# Tuning a nanobody against the LytTR domain of RcoM

The target was the HTH LytTR-type domain of RcoM, a CO-responsive transcriptional regulator from Rhodospirillum rubrum.

Target sequence: VPLGLGETTEFVDTAGVIYLEADGHYSRVHTAFGHSFCPLALAELERRLDPDQFLRVHRSYIVALAHVRAFRKRESGGLLVMDTGAGDLVPIGRAQVTRLRGLLAI

Starting nanobody, numbered sequentially: QVQLVESGGGLVQAGGSLRLSCAASGSDFRFVYMGWYRQAPGKQRELVAAILSGGNSAYADSVKGRFTISRGNAKNTVYLQMNSLSVEDTAVYYCAAIDPSRWWDDDDDEDNYYWGQGTQVTVSS

This is the structural model for those sequences.
Amino acid sequence: VPLGLGETTEFVDTAGVIYLEADGHYSRVHTAFGHSFCPLALAELERRLDPDQFLRVHRSYIVALAHVRAFRKRESGGLLVMDTGAGDLVPIGRAQVTRLRGLLAI
Amino acid sequence: QVQLVESGGGLVQAGGSLRLSCAASGSDFRFVYMGWYRQAPGKQRELVAAILSGGNSAYADSVKGRFTISRGNAKNTVYLQMNSLSVEDTAVYYCAAIDPSRWWDDDDDEDNYYWGQGTQVTVSS
Repeated sequence: VPLGLGETTEFVDTAGVIYLEADGHYSRVHTAFGHSFCPLALAELERRLDPDQFLRVHRSYIVALAHVRAFRKRESGGLLVMDTGAGDLVPIGRAQVTRLRGLLAI
Repeated sequence: QVQLVESGGGLVQAGGSLRLSCAASGSDFRFVYMGWYRQAPGKQRELVAAILSGGNSAYADSVKGRFTISRGNAKNTVYLQMNSLSVEDTAVYYCAAIDPSRWWDDDDDEDNYYWGQGTQVTVSS
């Protein structure tokens, strides 16, 4: 799902977005059908995306809350299991495991 | 210059209720994570309740069902409704928020927090 850029950033459609991943100065948008390029960095996406639906969980990842299926604890930090076909894994750090305990509906 | 200001503490009889308020000033940004912590005499500071900007909330086991955290209409305002209070809830209650540009950061989270001055809650029997 492409995200528009220019003097004013416009989001065309975020309904299918499962998670967003940092890719240098840009971002990779993950959906059920694969991924696509977004010319916005995560910091800008964080400011523009609906905070009721999206949460930045890592310096390199924003997740759609409705598409987090599970949490797996690790010795240091954890993994969110995303609702992609492959069950993509999004890492979260030790501090974030503590902060997110009980806050995610999974 | 971000400041968190708590209010609503005081003395209350066991079984009673109090509502704590916290408002942030000195910031244009929205805090992703805000929460209430407490420190009783002789104990370590502990999380009481936390809330995300979107409304998701979590509670310490000791307060579940009795306390409710919520966001207010004003930006960066949170409340803690405290019902069925007992002597064991006596503590200084602190409002906390995490810098939104660093809230996801895996560094030591003491550096990422803004803390209020605290408000005393005392529950008498």

All structures and binding outcomes described here were computed rather than measured.

## 1. p.Gly54Ser, p.Ser57Thr and p.Trp103Phe

In the binder's CDR2 loop, Gly54 and Ser57 only grazed the target. In CDR3, Trp103 rested against target Leu55, Gln96, Arg99 and Leu100 and hydrogen-bonded to the Arg56 backbone. With all three replacements, the binder was predicted to bind slightly more avidly, and it became the template for further changes.

Phe103 kept that packing without the Arg56 bond, suggesting that a smaller ring sufficed. Binder Ser54, Val32 and Ser53 settled against target Asp52, Leu55 and Pro51, respectively.

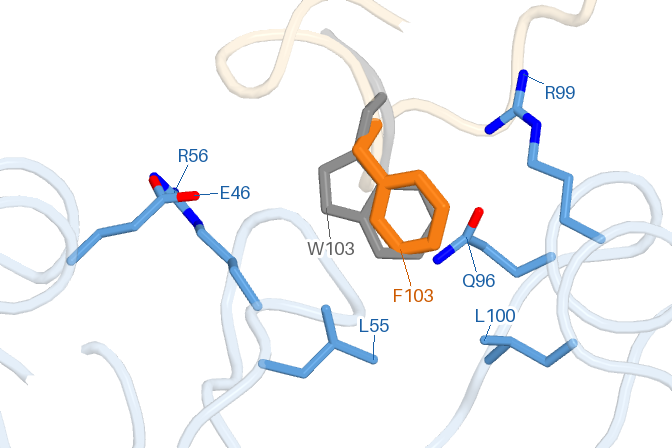
Close-up of p.Trp103Phe (old side chain gray, new orange), with target residues including Leu55, Gln96, Arg99 and Leu100 in blue. Only one of the repeated predictions is pictured each time, with dashes for its possible hydrogen bonds; only those that persist from model to model count as bonds in the text.

## 2. p.Pro100Ala and p.Arg102Ser

The binder's CDR3 residues Pro100 and Arg102 brushed target Glu46 and Arg99, respectively. Replacing both greatly weakened predicted binding. No reliable binding arrangement emerged, and such faint original contacts did not explain the loss.

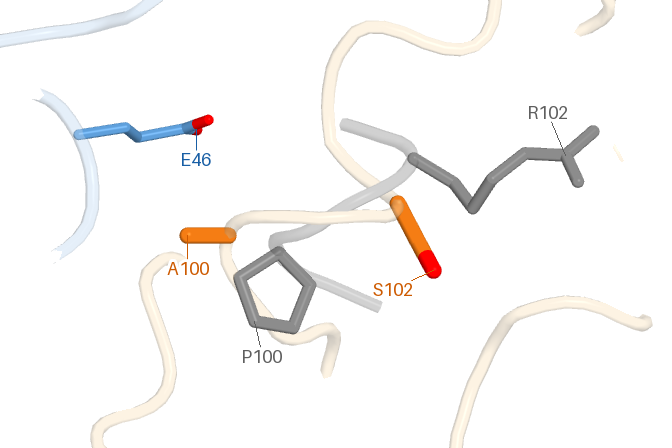
Replacements p.Pro100Ala and p.Arg102Ser, with target Glu46.

## 3. p.Ser53Phe and p.Tyr113Trp

Binder Ser53, in CDR2, lay against target Pro51 and hydrogen-bonded to its backbone, while CDR3's Tyr113 skimmed target Arg99. Carrying both replacements, the design was expected to be a far weaker binder than the template.

Its placement was uncertain. Phenylalanine lacks serine's hydroxyl, and either enlarged side chain may have crowded the interface.

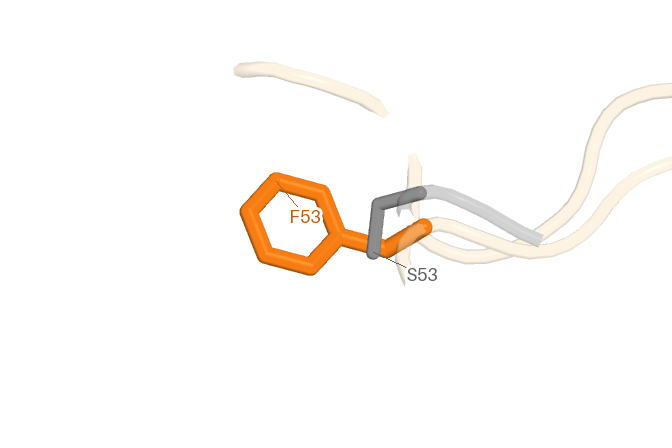
Close-up of p.Ser53Phe.

## 4. p.Phe31Ile and p.Arg102Ser

Binder Phe31, in CDR1, had no consistent target contact, and binder Arg102 just reached target Arg99. The replacements appeared highly detrimental to modelled binding, leaving no dependable complex. Suspicion fell on p.Arg102Ser, shared with design 2, although it was never tested alone.

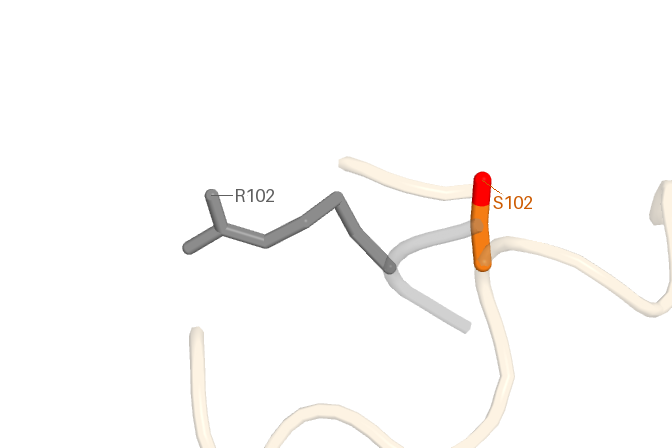
Close-up of p.Arg102Ser.

## 5. p.Pro100Arg and p.Arg102Asp

These replacements added a positive charge at binder Pro100, which grazed target Glu46, and reversed the charge of binder Arg102, which grazed target Arg99. Together they improved predicted affinity, making this the template.

Arg100 leaned on target Glu46 and Pro51 and hydrogen-bonded to the Glu46 backbone. Asp102 made no lasting contact, and binder Asp108 lost a salt bridge to target Arg99. Better charge matching near acidic Glu46 and basic Arg99 may have outweighed that loss.

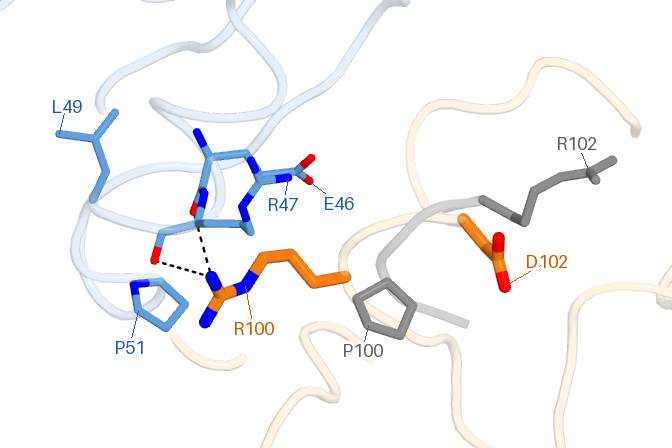
Replacements p.Pro100Arg and p.Arg102Asp, with target Glu46, Arg47, Leu49 and Pro51.

## 6. p.Val32Trp and p.Trp104Gln

Binder Val32, in CDR1, touched target Leu55, and CDR3's Trp104 lay along the target from Arg56 to Arg59. The variant's computed affinity was far lower than the template's.

No convincing complex was found. Tryptophan may have been too large for valine's place, while glutamine probably could not replace a broad aromatic face.

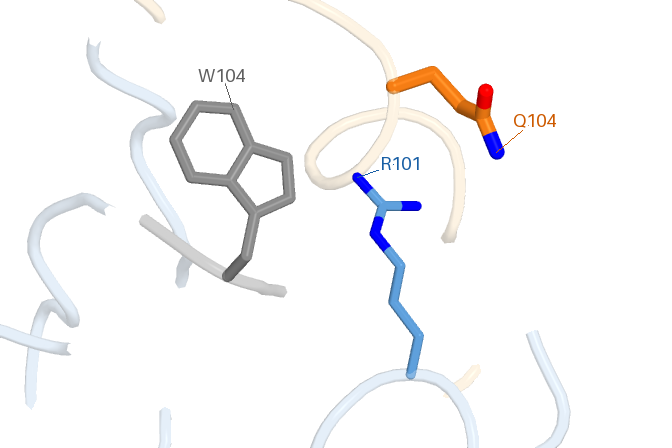
Replacement p.Trp104Gln, with target Arg101.

## 7. p.Ile98Leu, p.Phe103Trp and p.Tyr113Asp

The binder's CDR3 residues Ile98, Phe103 and Tyr113 all pressed against target Arg99, with Phe103 also meeting Leu55, Gln96 and Leu100. The altered binder was expected to bind much less avidly than the template.

It could not be placed reliably. Reshaping several neighbours of Arg99 at once may have disrupted the fit around its long side chain.

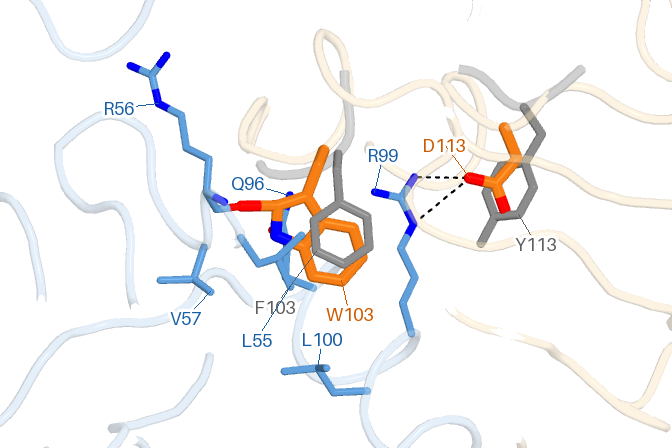
Replacements p.Phe103Trp and p.Tyr113Asp, with target Leu55, Gln96, Arg99 and Leu100.

## 8. p.Asp105Asn and p.Tyr113Glu

In the binder's CDR3, the Asp105 backbone hydrogen-bonded to target Gln96, and Tyr113 rested on target Arg99. The replacements sharply weakened predicted binding.

Asn105 kept the backbone bond and Glu113 formed a salt bridge with Arg99, but binder Arg100 lost its hold on target Glu46, and binder Ser53 its packing against Pro51. The new charge pair apparently could not compensate.

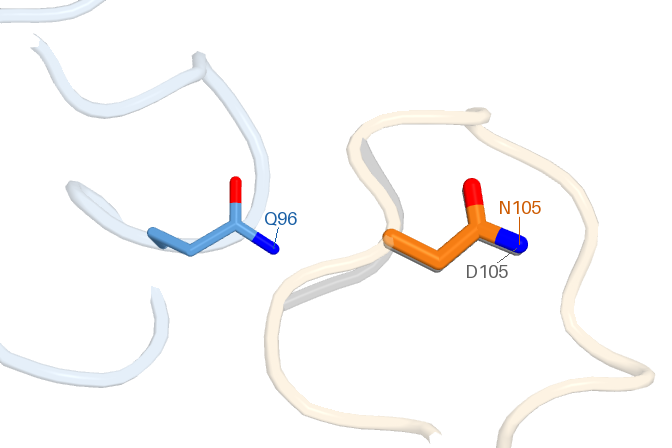
Replacement p.Asp105Asn, with target Gln96.

## 9. p.Phe29Ser and p.Arg100Ala

Binder Phe29, in CDR1, had no regular target partner, whereas binder Arg100 engaged target Glu46 and Pro51. With both made smaller, the design was predicted to be a stronger binder and became the template.

Ser29 stayed clear of the target and Ala100 only brushed Glu46, but binder Arg30 now formed a salt bridge with that glutamate. Removing Arg100 may have made room for a better-placed arginine, or Ser29 may have helped its neighbour reposition.

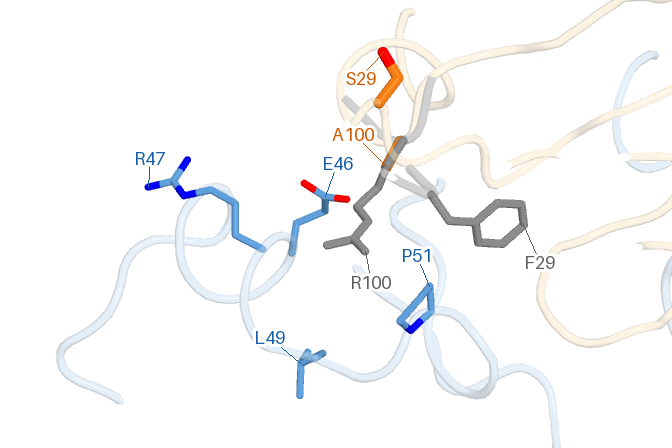
Replacements p.Arg100Ala and p.Phe29Ser, with target Glu46, Arg47, Leu49 and Pro51.

## 10. p.Leu52Asn, p.Ser54Arg and p.Asp105Ala

In the binder's CDR2, Leu52 sat against target Leu103, and Ser54 skirted target Pro51, Asp52 and Leu65. Binder Asp105 bonded through its backbone to target Gln96. Replacing all three appeared severely detrimental to computed binding.

The binding geometry was unresolved. Putting polar asparagine into a leucine-to-leucine contact was one plausible cause.

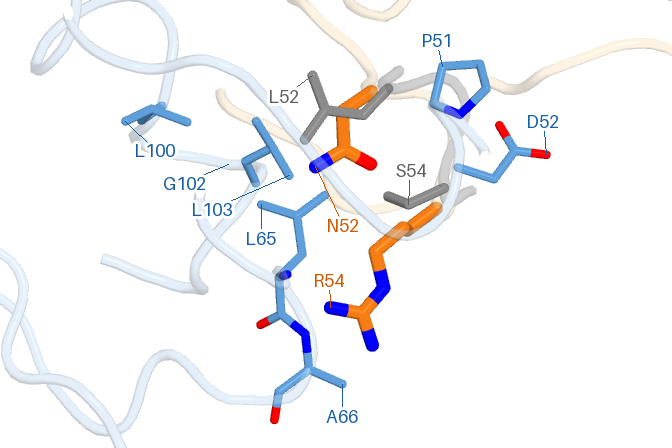
Replacements p.Ser54Arg and p.Leu52Asn, with target Pro51, Asp52, Leu65 and Leu103.

## 11. p.Arg30Thr, p.Ser54Lys and p.Asp106Tyr

Binder Arg30 paired with target Glu46, binder Ser54 lay near target Asp52, and CDR3's Asp106 hydrogen-bonded to the target's Arg94 backbone. The replacements greatly reduced predicted affinity.

No trustworthy arrangement remained. Threonine cannot form arginine's salt bridge and tyrosine is much bulkier than aspartate, so polar anchors in separate loops may have failed together.

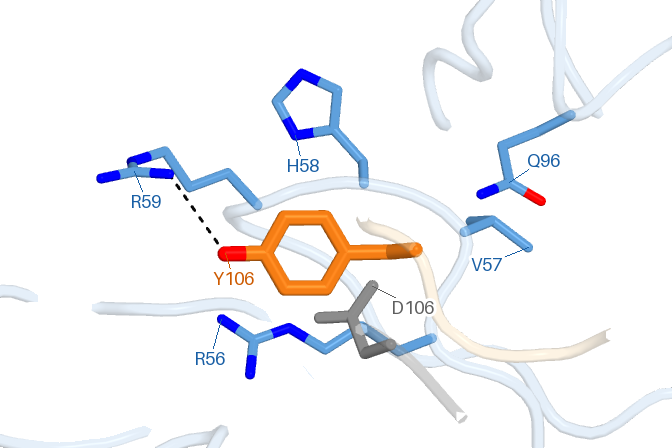
Replacement p.Asp106Tyr, with target Arg56 to Arg59 and Gln96.

## 12. p.Phe103Trp and p.Tyr113Phe

Binder Phe103 nestled among target Leu55, Arg99 and Leu100, while binder Tyr113 lightly touched Arg99. This variant's modelled affinity was far below the template's.

Trp103 regained its bond to the target's Arg56 backbone, and salt bridges appeared elsewhere. However, CDR1 lost its Glu46 salt bridge and its packing against target Leu55 and Arg99. The larger ring may have displaced that loop, though p.Tyr113Phe could have contributed.

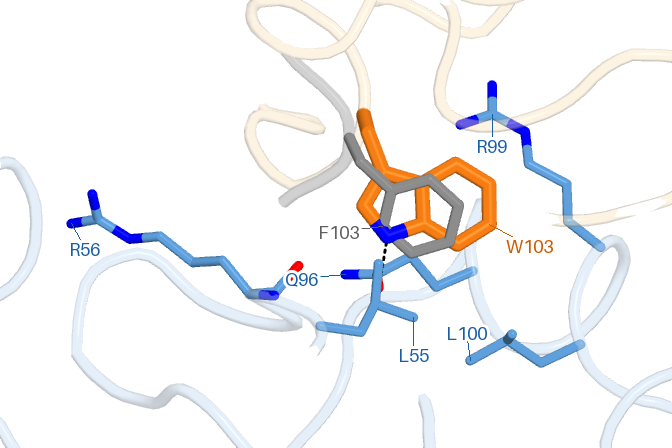
Replacement p.Phe103Trp, with target Leu55, Arg56, Gln96, Arg99 and Leu100.

## 13. p.Ala50Tyr and p.Asn56Met

In the binder's CDR2, Ala50 touched target Leu103 and Asn56 hydrogen-bonded to that leucine's backbone. The new binder was predicted to bind far less avidly than the template.

Both new side chains contacted Leu103, and Tyr50 bonded to the target's Arg99 backbone. Yet the Asn56 bond and the Glu46 salt bridge vanished, and binder Tyr33 and Ala58 came off Leu103. The added bulk probably crowded out existing partners.

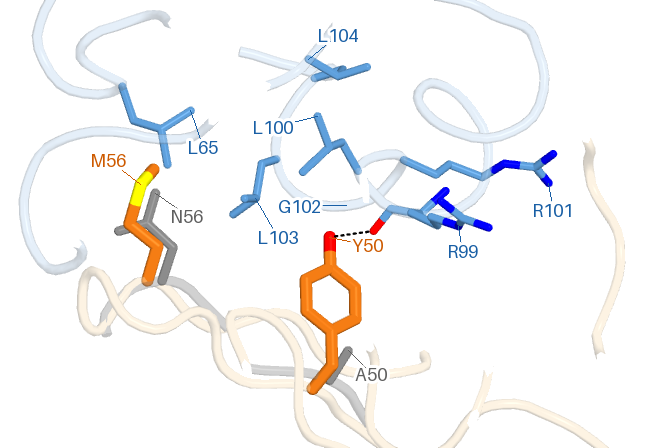
Replacements p.Ala50Tyr and p.Asn56Met, with target Leu65, Arg99 and Leu103.

## 14. p.Ser54Gly and p.Ala58Ser

Binder Ser54 made only glancing contacts around target Asp52, while Ala58, also in CDR2, sat against target Gly102 and Leu103. The replacements had essentially no effect on predicted binding, and the template was kept.

Ser58 preserved alanine's contacts and Gly54 remained peripheral. Binder Asn112 and Tyr113 gained hydrogen bonds to target Arg99, perhaps offsetting packing lost by binder Ala50 and Ser53.

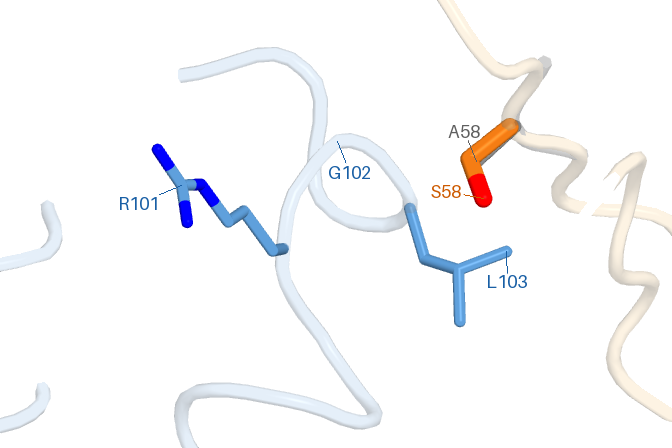
Replacement p.Ala58Ser, with target Arg101, Gly102 and Leu103.

## 15. p.Ser53Ile and p.Trp104Gln

Binder Ser53 bonded to the target's Pro51 backbone, and binder Trp104 covered target Arg56 to Arg59. Carrying these replacements, the design was expected to be a much weaker binder.

Its position was indeterminate. As in designs 3 and 6, losing the small hydroxyl-bearing residue or the large ring may have mattered, but neither change was isolated.

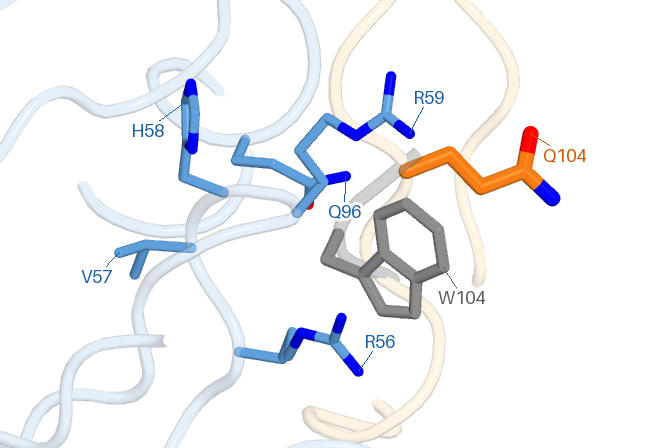
Replacement p.Trp104Gln, with target Arg56 to Arg59 and Gln96.

## 16. p.Tyr33Val, p.Ile98Tyr and p.Asp106Glu

Binder Tyr33, in CDR1, spanned target Arg99 and Leu103. Binder Ile98 also met Arg99, and Asp106 bonded to the target's Arg94 backbone. The combination appeared very damaging to modelled binding.

No well-defined complex resulted. Exchanging large and small side chains may have left both a gap and a clash beside Arg99, while glutamate may have overreached.

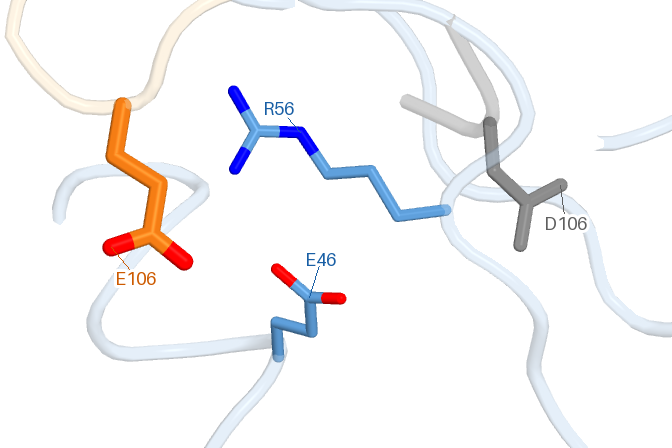
Replacement p.Asp106Glu, with target Glu46 and Arg56.

## 17. p.Ala58Ser and p.Asn112Glu

Binder Ala58 rested on target Gly102 and Leu103, and CDR3's Asn112 grazed target Arg99. Replacing them weakened predicted affinity considerably.

Ser58 kept its contacts, Glu112 formed no salt bridge with Arg99, and binder Arg30 switched from target Glu46 to Asp52. Since design 14 tolerated Ser58, Glu112 was the likelier cause, perhaps by adding repulsion within an already acidic loop.

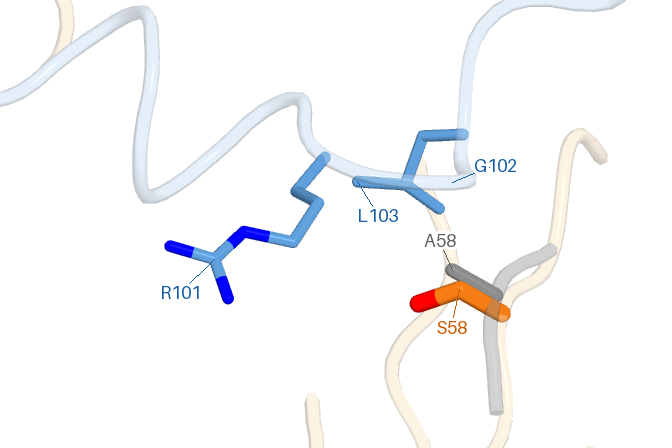
Replacement p.Ala58Ser, with target Arg101, Gly102 and Leu103.

## 18. p.Leu52Val and p.Asn112Tyr

Binder Leu52 contacted target Leu103, while binder Asn112 skimmed target Arg99. The variant's computed affinity was much lower than the template's, with no reliable placement. Valine may have been too short to reach Leu103, or tyrosine may have disturbed CDR3.

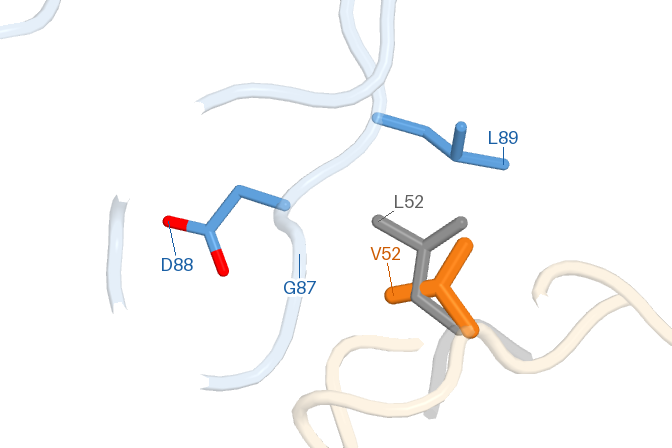
Replacement p.Leu52Val, with target Gly87, Asp88 and Leu89.

## What this target wants from a binder

Design 9 was the best overall, with a confidently modelled interface and far better predicted binding than the start. Relative to the starting nanobody, it carried p.Phe29Ser, p.Gly54Ser, p.Ser57Thr, p.Pro100Ala, p.Arg102Asp and p.Trp103Phe.

Final sequence: QVQLVESGGGLVQAGGSLRLSCAASGSDSRFVYMGWYRQAPGKQRELVAAILSSGNTAYADSVKGRFTISRGNAKNTVYLQMNSLSVEDTAVYYCAAIDASDFWDDDDDEDNYYWGQGTQVTVSS

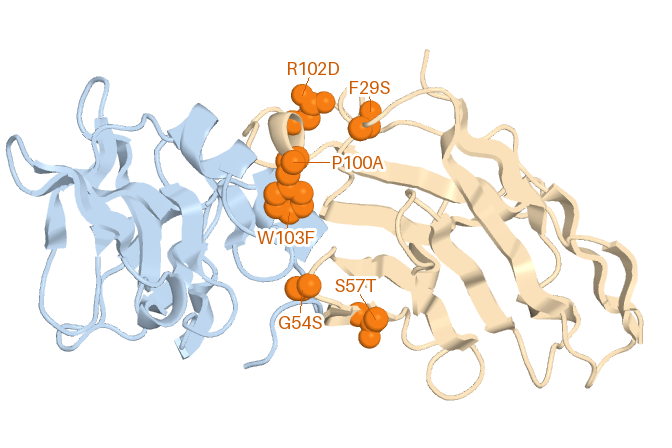
The final complex, with the target pale blue, the binder pale orange and side chains that differ from the start as orange spheres.

The predictions favored an aromatic pair in the binder's CDR3: Phe103 against target Leu55, Arg99 and Leu100, and Trp104 along target Arg56 to Arg59. Binder Val32, Tyr33 and Ile98 supplied supporting hydrophobic contact. Around target Leu103, the favored binder residues were hydrophobic Leu52, hydrogen-bonding Asn56 and small side chains at 50 and 58.

The favored polar anchors were binder Arg30 at target Glu46, Ser53 at the target's Pro51 backbone, and Asp106 and Asp108 at the backbone of target Arg94 and Ala95. Context seemed to matter too: binder Ala100 fared poorly alongside Ser102, yet belonged to the best design alongside Asp102 and Ser29.

Because replacements always came in groups, these individual preferences remain inferences. The predictions argued against adding bulk at binder positions 32, 50, 53 or 103, removing the ring at 104, or placing acidic residues at 112 or 113. They favored keeping the existing fit intact over gaining new hydrogen bonds or salt bridges at its expense.